# A helical minibinder against a SnoaL-like domain

A tryptophan one residue from the target's C-terminus was the landmark of this site, lying in a loop-like tail beside a stretch of β-sheet. The target was a SnoaL-like domain-containing protein from a Dehalococcoidia bacterium, and the binder was a 90-residue minibinder. All structures and binding effects described here came from calculation, not experiment.

Target sequence: MESAALTIVASYIERVWNRGDSSAVTEFCANPYTRHDANQIRLMSHLEQLHRVESERAAGTATDGRSLHFETLLLSGDGQDITWVWNMTGPTGTALAKSSVPKEVVGEEIRICGIEVFRVADGRISDVWNSPPMAGHWG

Starting binder sequence: SKEEKEFLEALAELANRLLKKPNEKKGINFLFRMYEAVKAYELGMEEGKEFTEEKIKKEVKELLKDVDLDEEDKKLLKIIADYVIKKISS

In silico complex, binder last:
């Protein structure tokens, strides 16, 4: 159970977010799943999840194809709940770089960090708790 | 830093433990506020000014009142709170 949940979350991060295989959300995530933001709880279908991933990745991808990349600092859990602490690097000159999302600009890169907790139920991510992203990197 | 890594590890472990309890939203929100306190201070953000030692201690007291924490939970909580207080007091 514990190793299976870690593997699911690690694979989701790598395939969907780092490799841009957006349709893999239907493999890793429940339909629907629940996002727990600070002020809002949203129940999202696979279609909504796919649209979210595609939109966010497009916003973080430069015209030459360079894209955002998540480095995992900590991925750990006991049972079905997996905490992910991450640093994100992305190119400047993107919609994300021009947006109001907190970011640190270092040369031609943007740097953002965050923390999320994933719940895995029945072999699929059923819930995500996330904090707003913050500028810069840990460590 | 080694202290920063220990802080993040304690956050992750306590998050796991709090999600297994009633009132998990309050527990998780507390942890995310501790995470935010450190980053806001490091960045010199205006929001960082609201995080004082007195406020951190008050939030810890409220968590202890609202969530039934065992001794291991309290050990992790102390690691987290001490790091935040040290950071914002430096």
């Amino acid at each position: 159970m514990e190793s299976a949940a870690l593997t699911i979350v690690a694979s989701y991060i790598e395939r969907v977010w780092n490799r841009g295989d957006s349709s893999a959300v239907t493999e890793f995530c429940a339909n629907p799943y629940t996002r727990h933001d600070a002020n809002q709880i949203r129940l999202m279908s696979h279609l909504e999840q796919l649209h979210r991933v595609e939109s966010e990745r497009a916003a973080g991808t430069a015209t030459d194809g360079r894209s955002l990349h998540f480095e995992t600092l900590l991925l750990s859990g006991d049972g079905q709940d997996i905490t992910w602490v991450w640093n994100m690097t992305g190119p400047t000159g993107t919609a994300l770089a021009k947006s109001s999302v907190p970011k640190e600009v270092v040369g031609e890169e943007i740097r953002i960090c965050g923390i999320e907790v994933f719940r895995v139920a029945d072999g699929r991510i059923s819930d995500v708790w996330n904090s707003p992203p913050m500028a810069g990197h840990w460590g | 830093s080694k202290e920063e890594k220990e802080f993040l590890e304690a956050l992750a472990e306590l998050a796991n433990r709090l999600l297994k309890k009633p009132n998990e939203k309050k527990g998780i929100n507390f942890l995310f506020r501790m995470y935010e306190a450190v980053k806001a201070y490091e960045l010199g953000m205006e929001e960082g000014k609201e995080f004082t030692e007195e406020k951190i201690k008050k939030e810890v007291k409220e968590l202890l009142k609202d969530v039934d924490l065992d001794e291991e939970d309290k050990k992790l909580l102390k690691i987290i709170a001490d790091y935040v207080i040290k950071k914002i007091s430096s």

The binder met the target mainly through its first two helices. Helix 1 ran from the target's tail tryptophan, W138, across L74 and T83 to D81 and W129. Helix 2 covered the target's W129 and I115 and returned to the tail at M134 and W138. Each design was made from the best sequence so far, called the template, and was compared with it.

## Both helices against the sheet

The first design carried L19M. The binder's L19, on helix 1, packed against the target's D81, V117 and W129, and its backbone hydrogen-bonded to R119. After L19M, the predicted affinity for the target was much higher. M19 kept the same partners, while the binder's Y35 gained packing and a hydrogen bond with the target's C113, the latter to its backbone. The unbranched, flexible methionine may have fitted between V117 and W129 more comfortably than leucine, letting the helices settle. This design became the template.

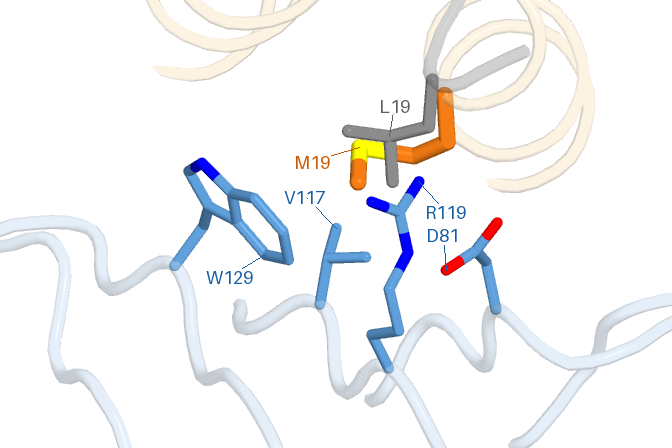
L19M beside the target's D81, V117, R119 and W129, with the old side chain in gray, the new one in orange and target residues in blue. Throughout, dashed lines are the polar contacts of just the one model drawn; the discussion ignores those that don't recur across predictions.

The next design combined E4K and I28F. The binder's E4, early in helix 1, lay against the target's W138 and hydrogen-bonded to the backbone of G139, while I28 on helix 2 rested on W129. The computed outcome for engagement of the target was a large loss. No reliable bound arrangement emerged. The charge reversal could have disturbed the tail, or the phenyl ring could have crowded W129, but the two effects could not be separated. Neither mutation was kept.

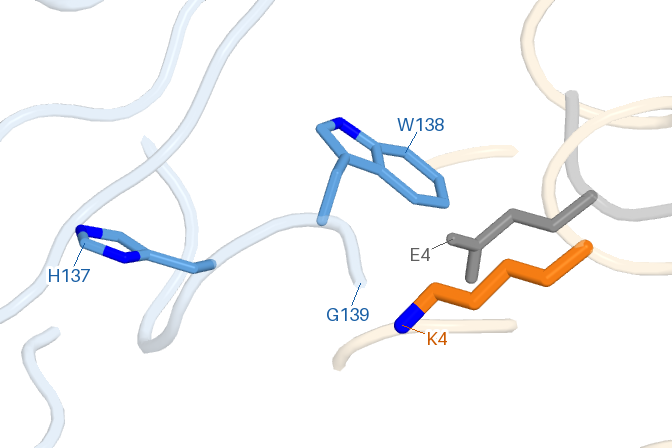
E4K with the target's H137, W138 and G139.

F32M changed a helix 2 residue that lay across the target's I115, W129, N130 and S131. For this variant, binding was expected to be far weaker than the template's. M32 reached the same residues, so the contacts alone did not explain the drop. A broad, rigid ring probably covered this patch better than a thin, mobile chain, and F32 stayed.

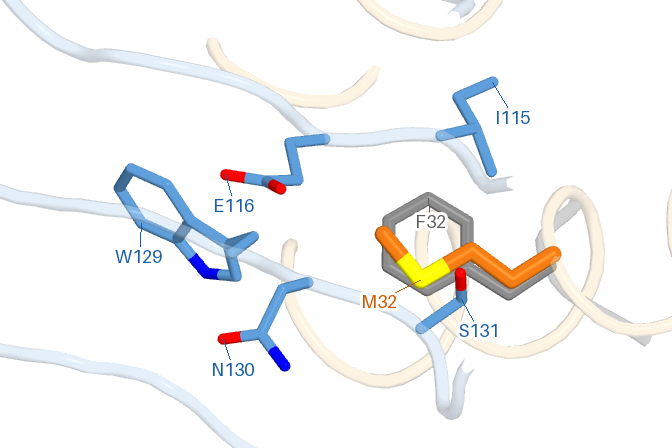
F32M with the target's I115, E116, W129, N130 and S131.

E9K reversed the charge of a helix 1 residue that packed against the target's L74. In simulations of the complex, the variant bound about as favorably as the template. K9 only grazed L74, and the binder's N16 picked up a hydrogen bond to the target's T83. With no charged partner at this position, the sign of the charge seemed to matter little. The template kept E9.

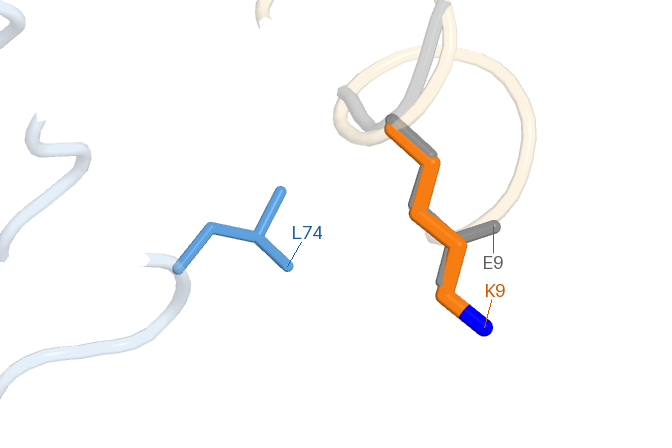
E9K next to the target's L74.

## Around the target's C-terminal tail

K39L altered the part of helix 2 facing the tail. The binder's K39 lay along the target's C113, M134 and W138 and hydrogen-bonded to the backbone of H137. Predicted affinity after K39L stood below that of the template. Leucine preserved the packing but could not make the hydrogen bond. The binder's Y35 also lost its contacts with C113, and its L43 came away from the target's A135. Lysine apparently did two jobs, offering a nonpolar stem to the tail and a polar tip to its backbone, and it was retained.

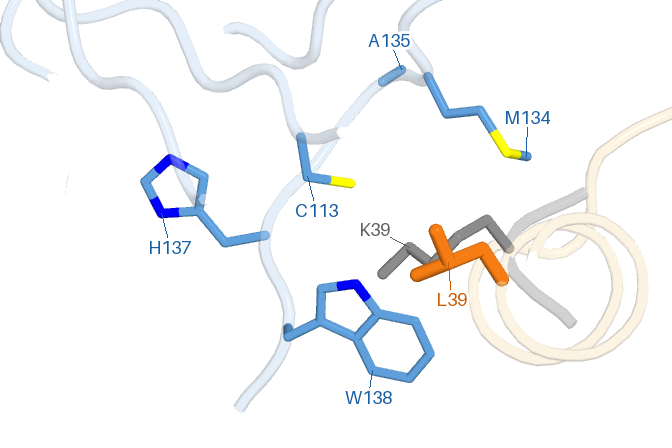
K39L among the target's C113, M134, A135, H137 and W138.

E4F and E36W were then introduced together. The binder's E4 contacted the target's W138 and the backbone of G139, whereas E36 on helix 2 only brushed M134 in the template. The pair was predicted to render the binder much less potent at binding the target. F4 packed on W138 without the G139 hydrogen bond, W36 packed on M134, and K39 gained contact with G136. However, the binder's F7 and L8 both lost W138, and Y35 no longer packed on C113. The added bulk may have displaced existing packing around the tail, though neither mutation could be singled out. Both were dropped.

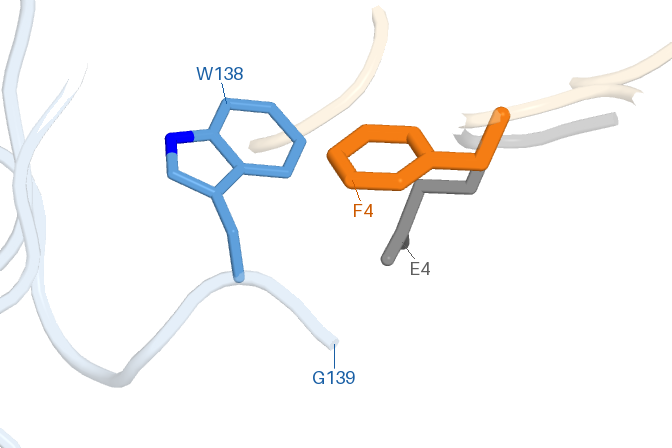
E4F with the target's W138 and G139.

Another design paired L8A with F32M. The binder's L8, on helix 1, touched the target's V85 and W138, and F32 covered I115 and the stretch from W129 to S131. After these mutations, the modelled affinity was far lower. The binder had no dependable placement on the target. Shortening L8 probably removed support from W138, but F32M had been very costly by itself, so the effect of alanine remained unknown. The template was unchanged.

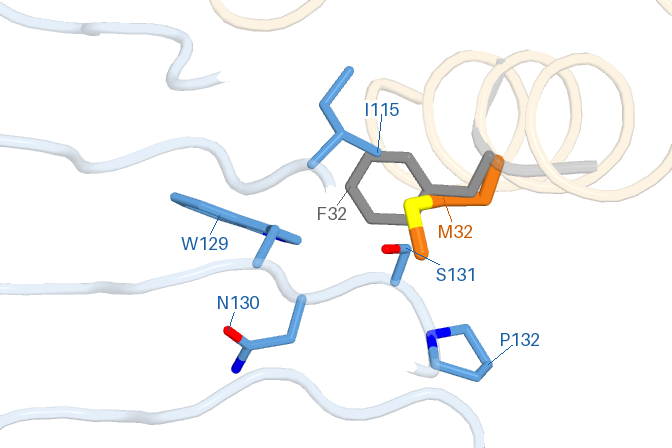
F32M, with the variant overlaid on the earlier design's pose, near the target's I115, W129, N130, S131 and P132.

K39E put an acid in place of the binder lysine that packed on the target's C113, M134 and W138 and bonded to the H137 backbone. The predicted outcome for target engagement was a large loss. E39 still touched C113 and W138 but lost M134 and the hydrogen bond. The binder's M45 also left M134, and Y35 lost its bond to C113. Like leucine, a carboxylate cannot donate a hydrogen bond to a backbone carbonyl, and its negative charge probably suited this largely nonpolar spot even less. K39 stayed.

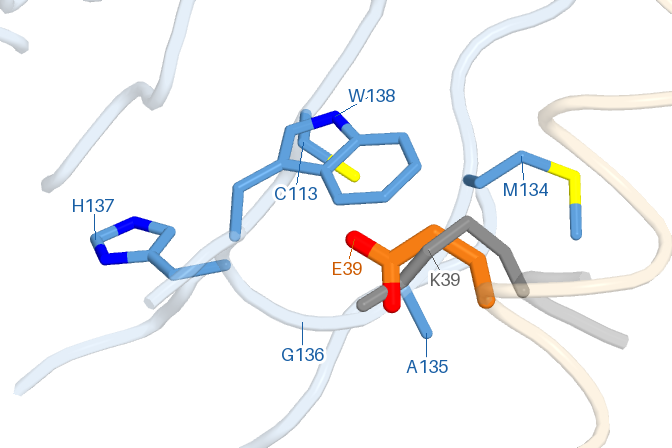
K39E with the target's C113 and tail residues M134 to W138.

L8V shortened the binder side chain lying against the target's V85 and W138 by one carbon. For this variant, we expected weaker binding than the template's. V8 still touched both residues. The binder's N16 gained hydrogen bonds to the target's T83 and the S76 backbone, and Y35 reached S131, but these additions did not compensate. Valine may have filled the space less fully, and its β-branch is less suited to a helix. The mutation was not kept.

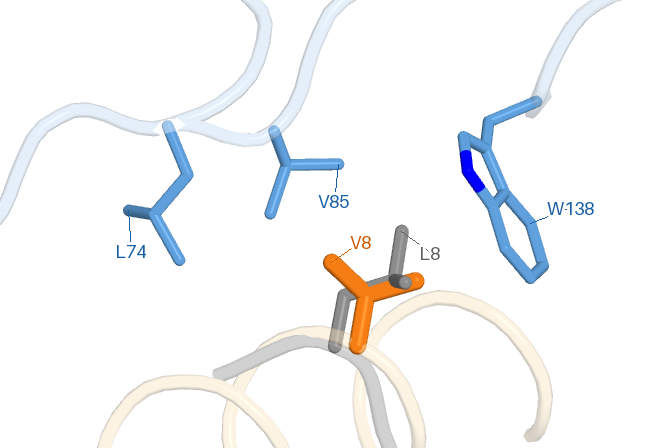
L8V with the target's L74, V85 and W138.

## Helix 1 along the strands

M19Y placed an aromatic ring where the binder's methionine packed on the target's D81, V117 and W129, with its backbone bonded to R119. In simulations, the variant bound far less favorably than the template. No convincing complex was obtained. Tyrosine was plausibly too wide and rigid for a space that had accepted leucine and favored methionine. M19 remained.

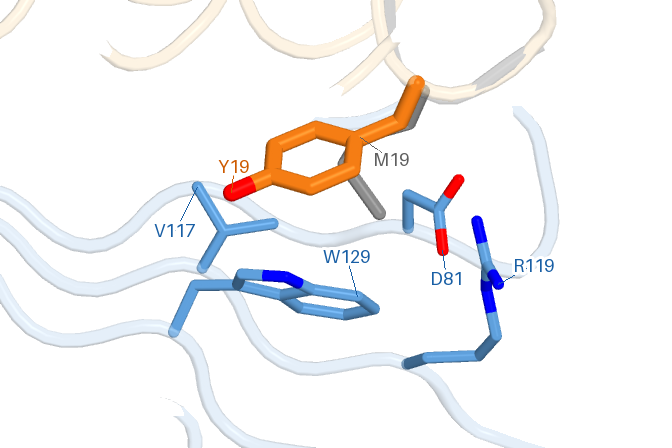
M19Y with the target's D81, V117, R119 and W129.

E9H revisited the binder glutamate resting on the target's L74. Computed affinity after E9H stood about level with that of the template. H9 also packed on L74. The binder's N16 gained hydrogen bonds to S76 and T83, while Y35 gained S131 but lost its packing on C113 and its bond to the G114 backbone. Since glutamate, lysine and histidine performed alike, position 9 looked like a tolerant edge of the interface. E9 was left in place.

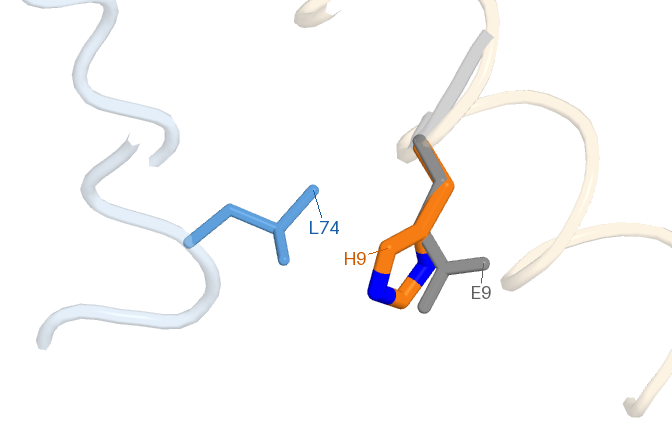
E9H next to the target's L74.

N16D and M19F came as a pair on helix 1. In the template, N16 made only glancing contact with the target's G77, D78, D81 and T83, while M19 sat against D81, V117 and W129. The calculations suggested that the pair would make the binder far less potent at binding the target. They gave no trustworthy binding pose. D16 would bring negative charge close to two target aspartates, and F19 could crowd the site as tyrosine may have done. Either or both could have been responsible, and neither was adopted.

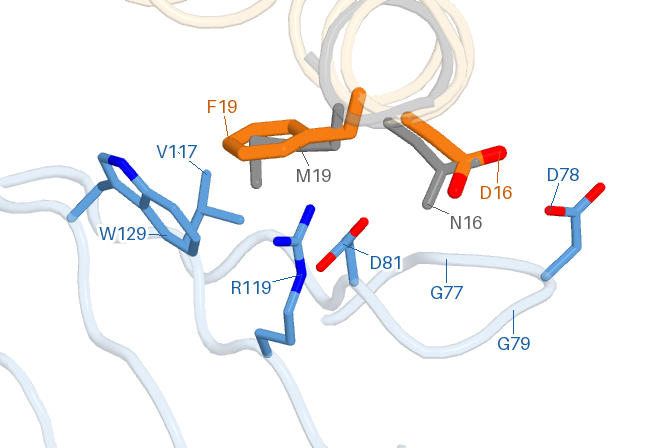
M19F and N16D with the target's G77, D78, G79, D81, V117, R119 and W129.

M19S put a small polar residue in place of the binder methionine that spanned the target's D81, V117 and W129. After M19S, the predicted affinity was much lower. S19 touched D81 and hydrogen-bonded to it, and the backbone bond to R119 survived, but V117 and W129 were out of reach. A new polar contact evidently did not repay the lost hydrophobic packing. The template kept M19.

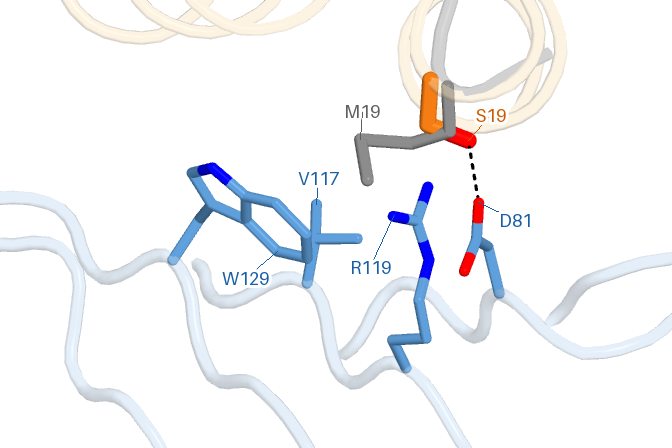
M19S with the target's D81, V117, R119 and W129.

L11K changed a helix 1 leucine that made only slight contact with the target's I115. The modelled outcome for engagement of the target was a large loss. The complex could not be placed with confidence. The small original contact did little to explain this, but lysine may have buried a charge near I115 or disturbed the packing of the binder's own helices. L11 was retained.

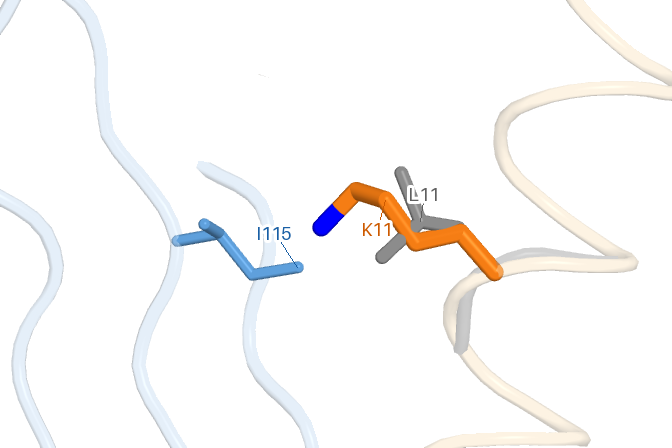
L11K, with the variant overlaid on the earlier design's pose, near the target's I115.

## Helix 2 and its neighbors between sheet and tail

Y35F removed a hydroxyl from helix 2. The binder's Y35 packed against the target's C113, G114, I115, M134 and W138, and it hydrogen-bonded to W138 and to the backbones of C113 and G114. For the Y35F variant, binding was expected to be stronger than the template's. F35 kept all the packing partners without those hydrogen bonds, although the binder's I28 lost contact with W129. Burying a hydroxyl means stripping away its water, and the bonds here may not have covered that cost. This design, carrying L19M and Y35F, became the template.

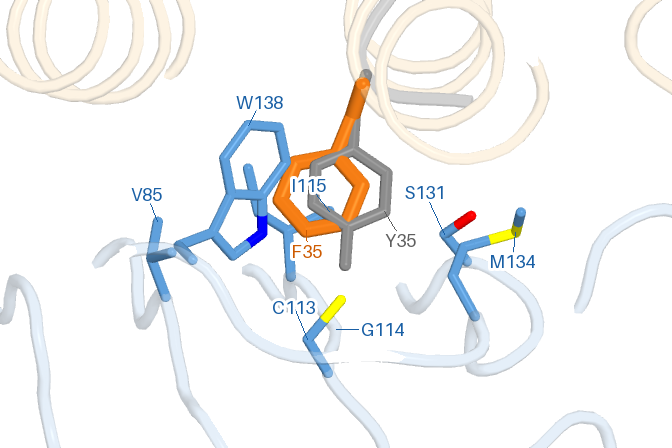
Y35F among the target's V85, C113, G114, I115, S131, M134 and W138.

F35D then replaced the binder ring lying against the target's C113, G114, I115, M134 and W138. In simulations, this variant bound much less favorably than the template. D35 still touched I115, M134 and W138 but no longer reached C113 or G114, while the binder's L11 gained packing on I115. A short, charged side chain probably left the pocket underfilled and was costly to bury. F35 stayed.

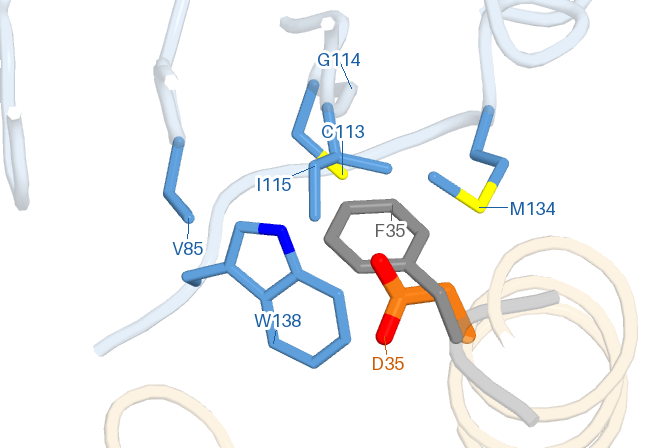
F35D with the target's V85, C113, G114, I115, M134 and W138.

L8K and K39L swapped residue types between the two helices. The binder's L8 packed on the target's W138, and K39 contacted C113, M134, W138 and the H137 backbone. Predicted affinity after the swap stood far below that of the template. No well-defined complex resulted. K39L alone had caused a smaller loss on the previous template, which suggested that lysine at position 8 added harm, although L8K was never tested alone. Both mutations were discarded.

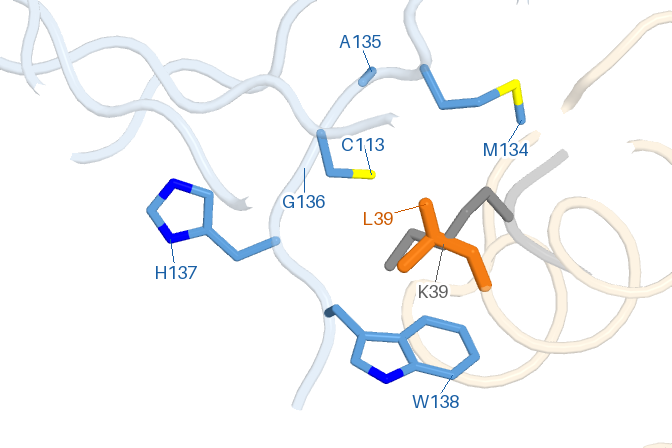
K39L with the target's C113 and tail residues M134 to W138.

E24F and E36M replaced two helix 2 glutamates. The binder's E24 only skimmed the target's W129, and E36 packed against M134 in this template. Together, the mutations were predicted to render the binder more potent at binding the target. F24 packed on W129, and M36 lay against M134. Each put a nonpolar side chain in place of an acid beside a hydrophobic target residue, a plausible source of the gain, but their separate contributions were unknown. Both were carried forward.

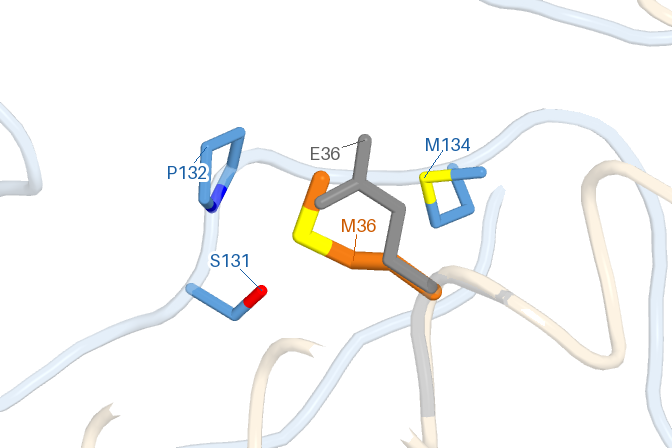
E36M with the target's S131, P132 and M134.

## What the target wants from a binder

The best design overall carried L19M, E24F, Y35F and E36M. It was predicted to bind far better than the starting design, and its interface was modelled with confidence.

Final binder sequence: SKEEKEFLEALAELANRLMKKPNFKKGINFLFRMFMAVKAYELGMEEGKEFTEEKIKKEVKELLKDVDLDEEDKKLLKIIADYVIKKISS

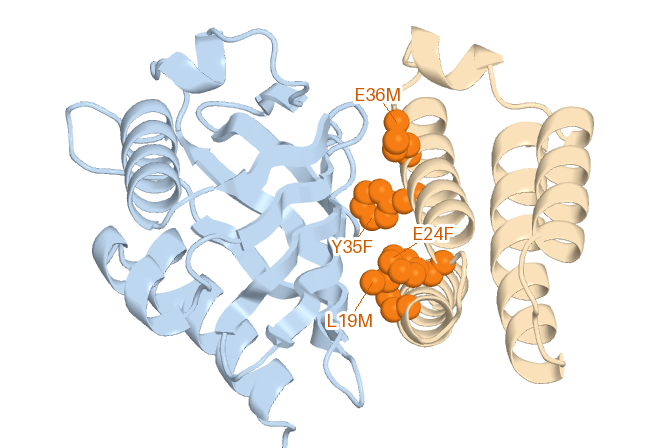
The final complex, with the target in pale blue, the binder in pale orange and the side chains that differ from the start as orange spheres.

The predictions favored well-fitted hydrophobic packing between the target's two tryptophans, W129 and W138. At binder position 19, methionine suited V117 and W129 best, with leucine behind it and serine and tyrosine doing poorly. Phenylalanine was favored at position 32, over I115 and W129, and at position 35, between C113, I115 and W138. Leucine was preferred at position 8, against W138, and at position 11, near I115. F24 and M36, supported only as a pair, offered nonpolar surface to W129 and M134.

Among polar residues, the predictions favored lysine at position 39, where it both packed against the tail and bonded to the H137 backbone. The final model also had the binder's E4 bonded to the G139 backbone, N16 to S76 and T83, and K20 in a salt bridge with D78, though none of these was tested alone. Position 9 tolerated every residue tried.

The predictions argued against charge at positions 11 and 35, an acid at 39, and smaller or thinner side chains at 8, 19 and 32. They also gave no reason to trade packing for hydrogen bonds: serine gained one at position 19 and fared much worse, while phenylalanine gave them up at position 35 and fared better.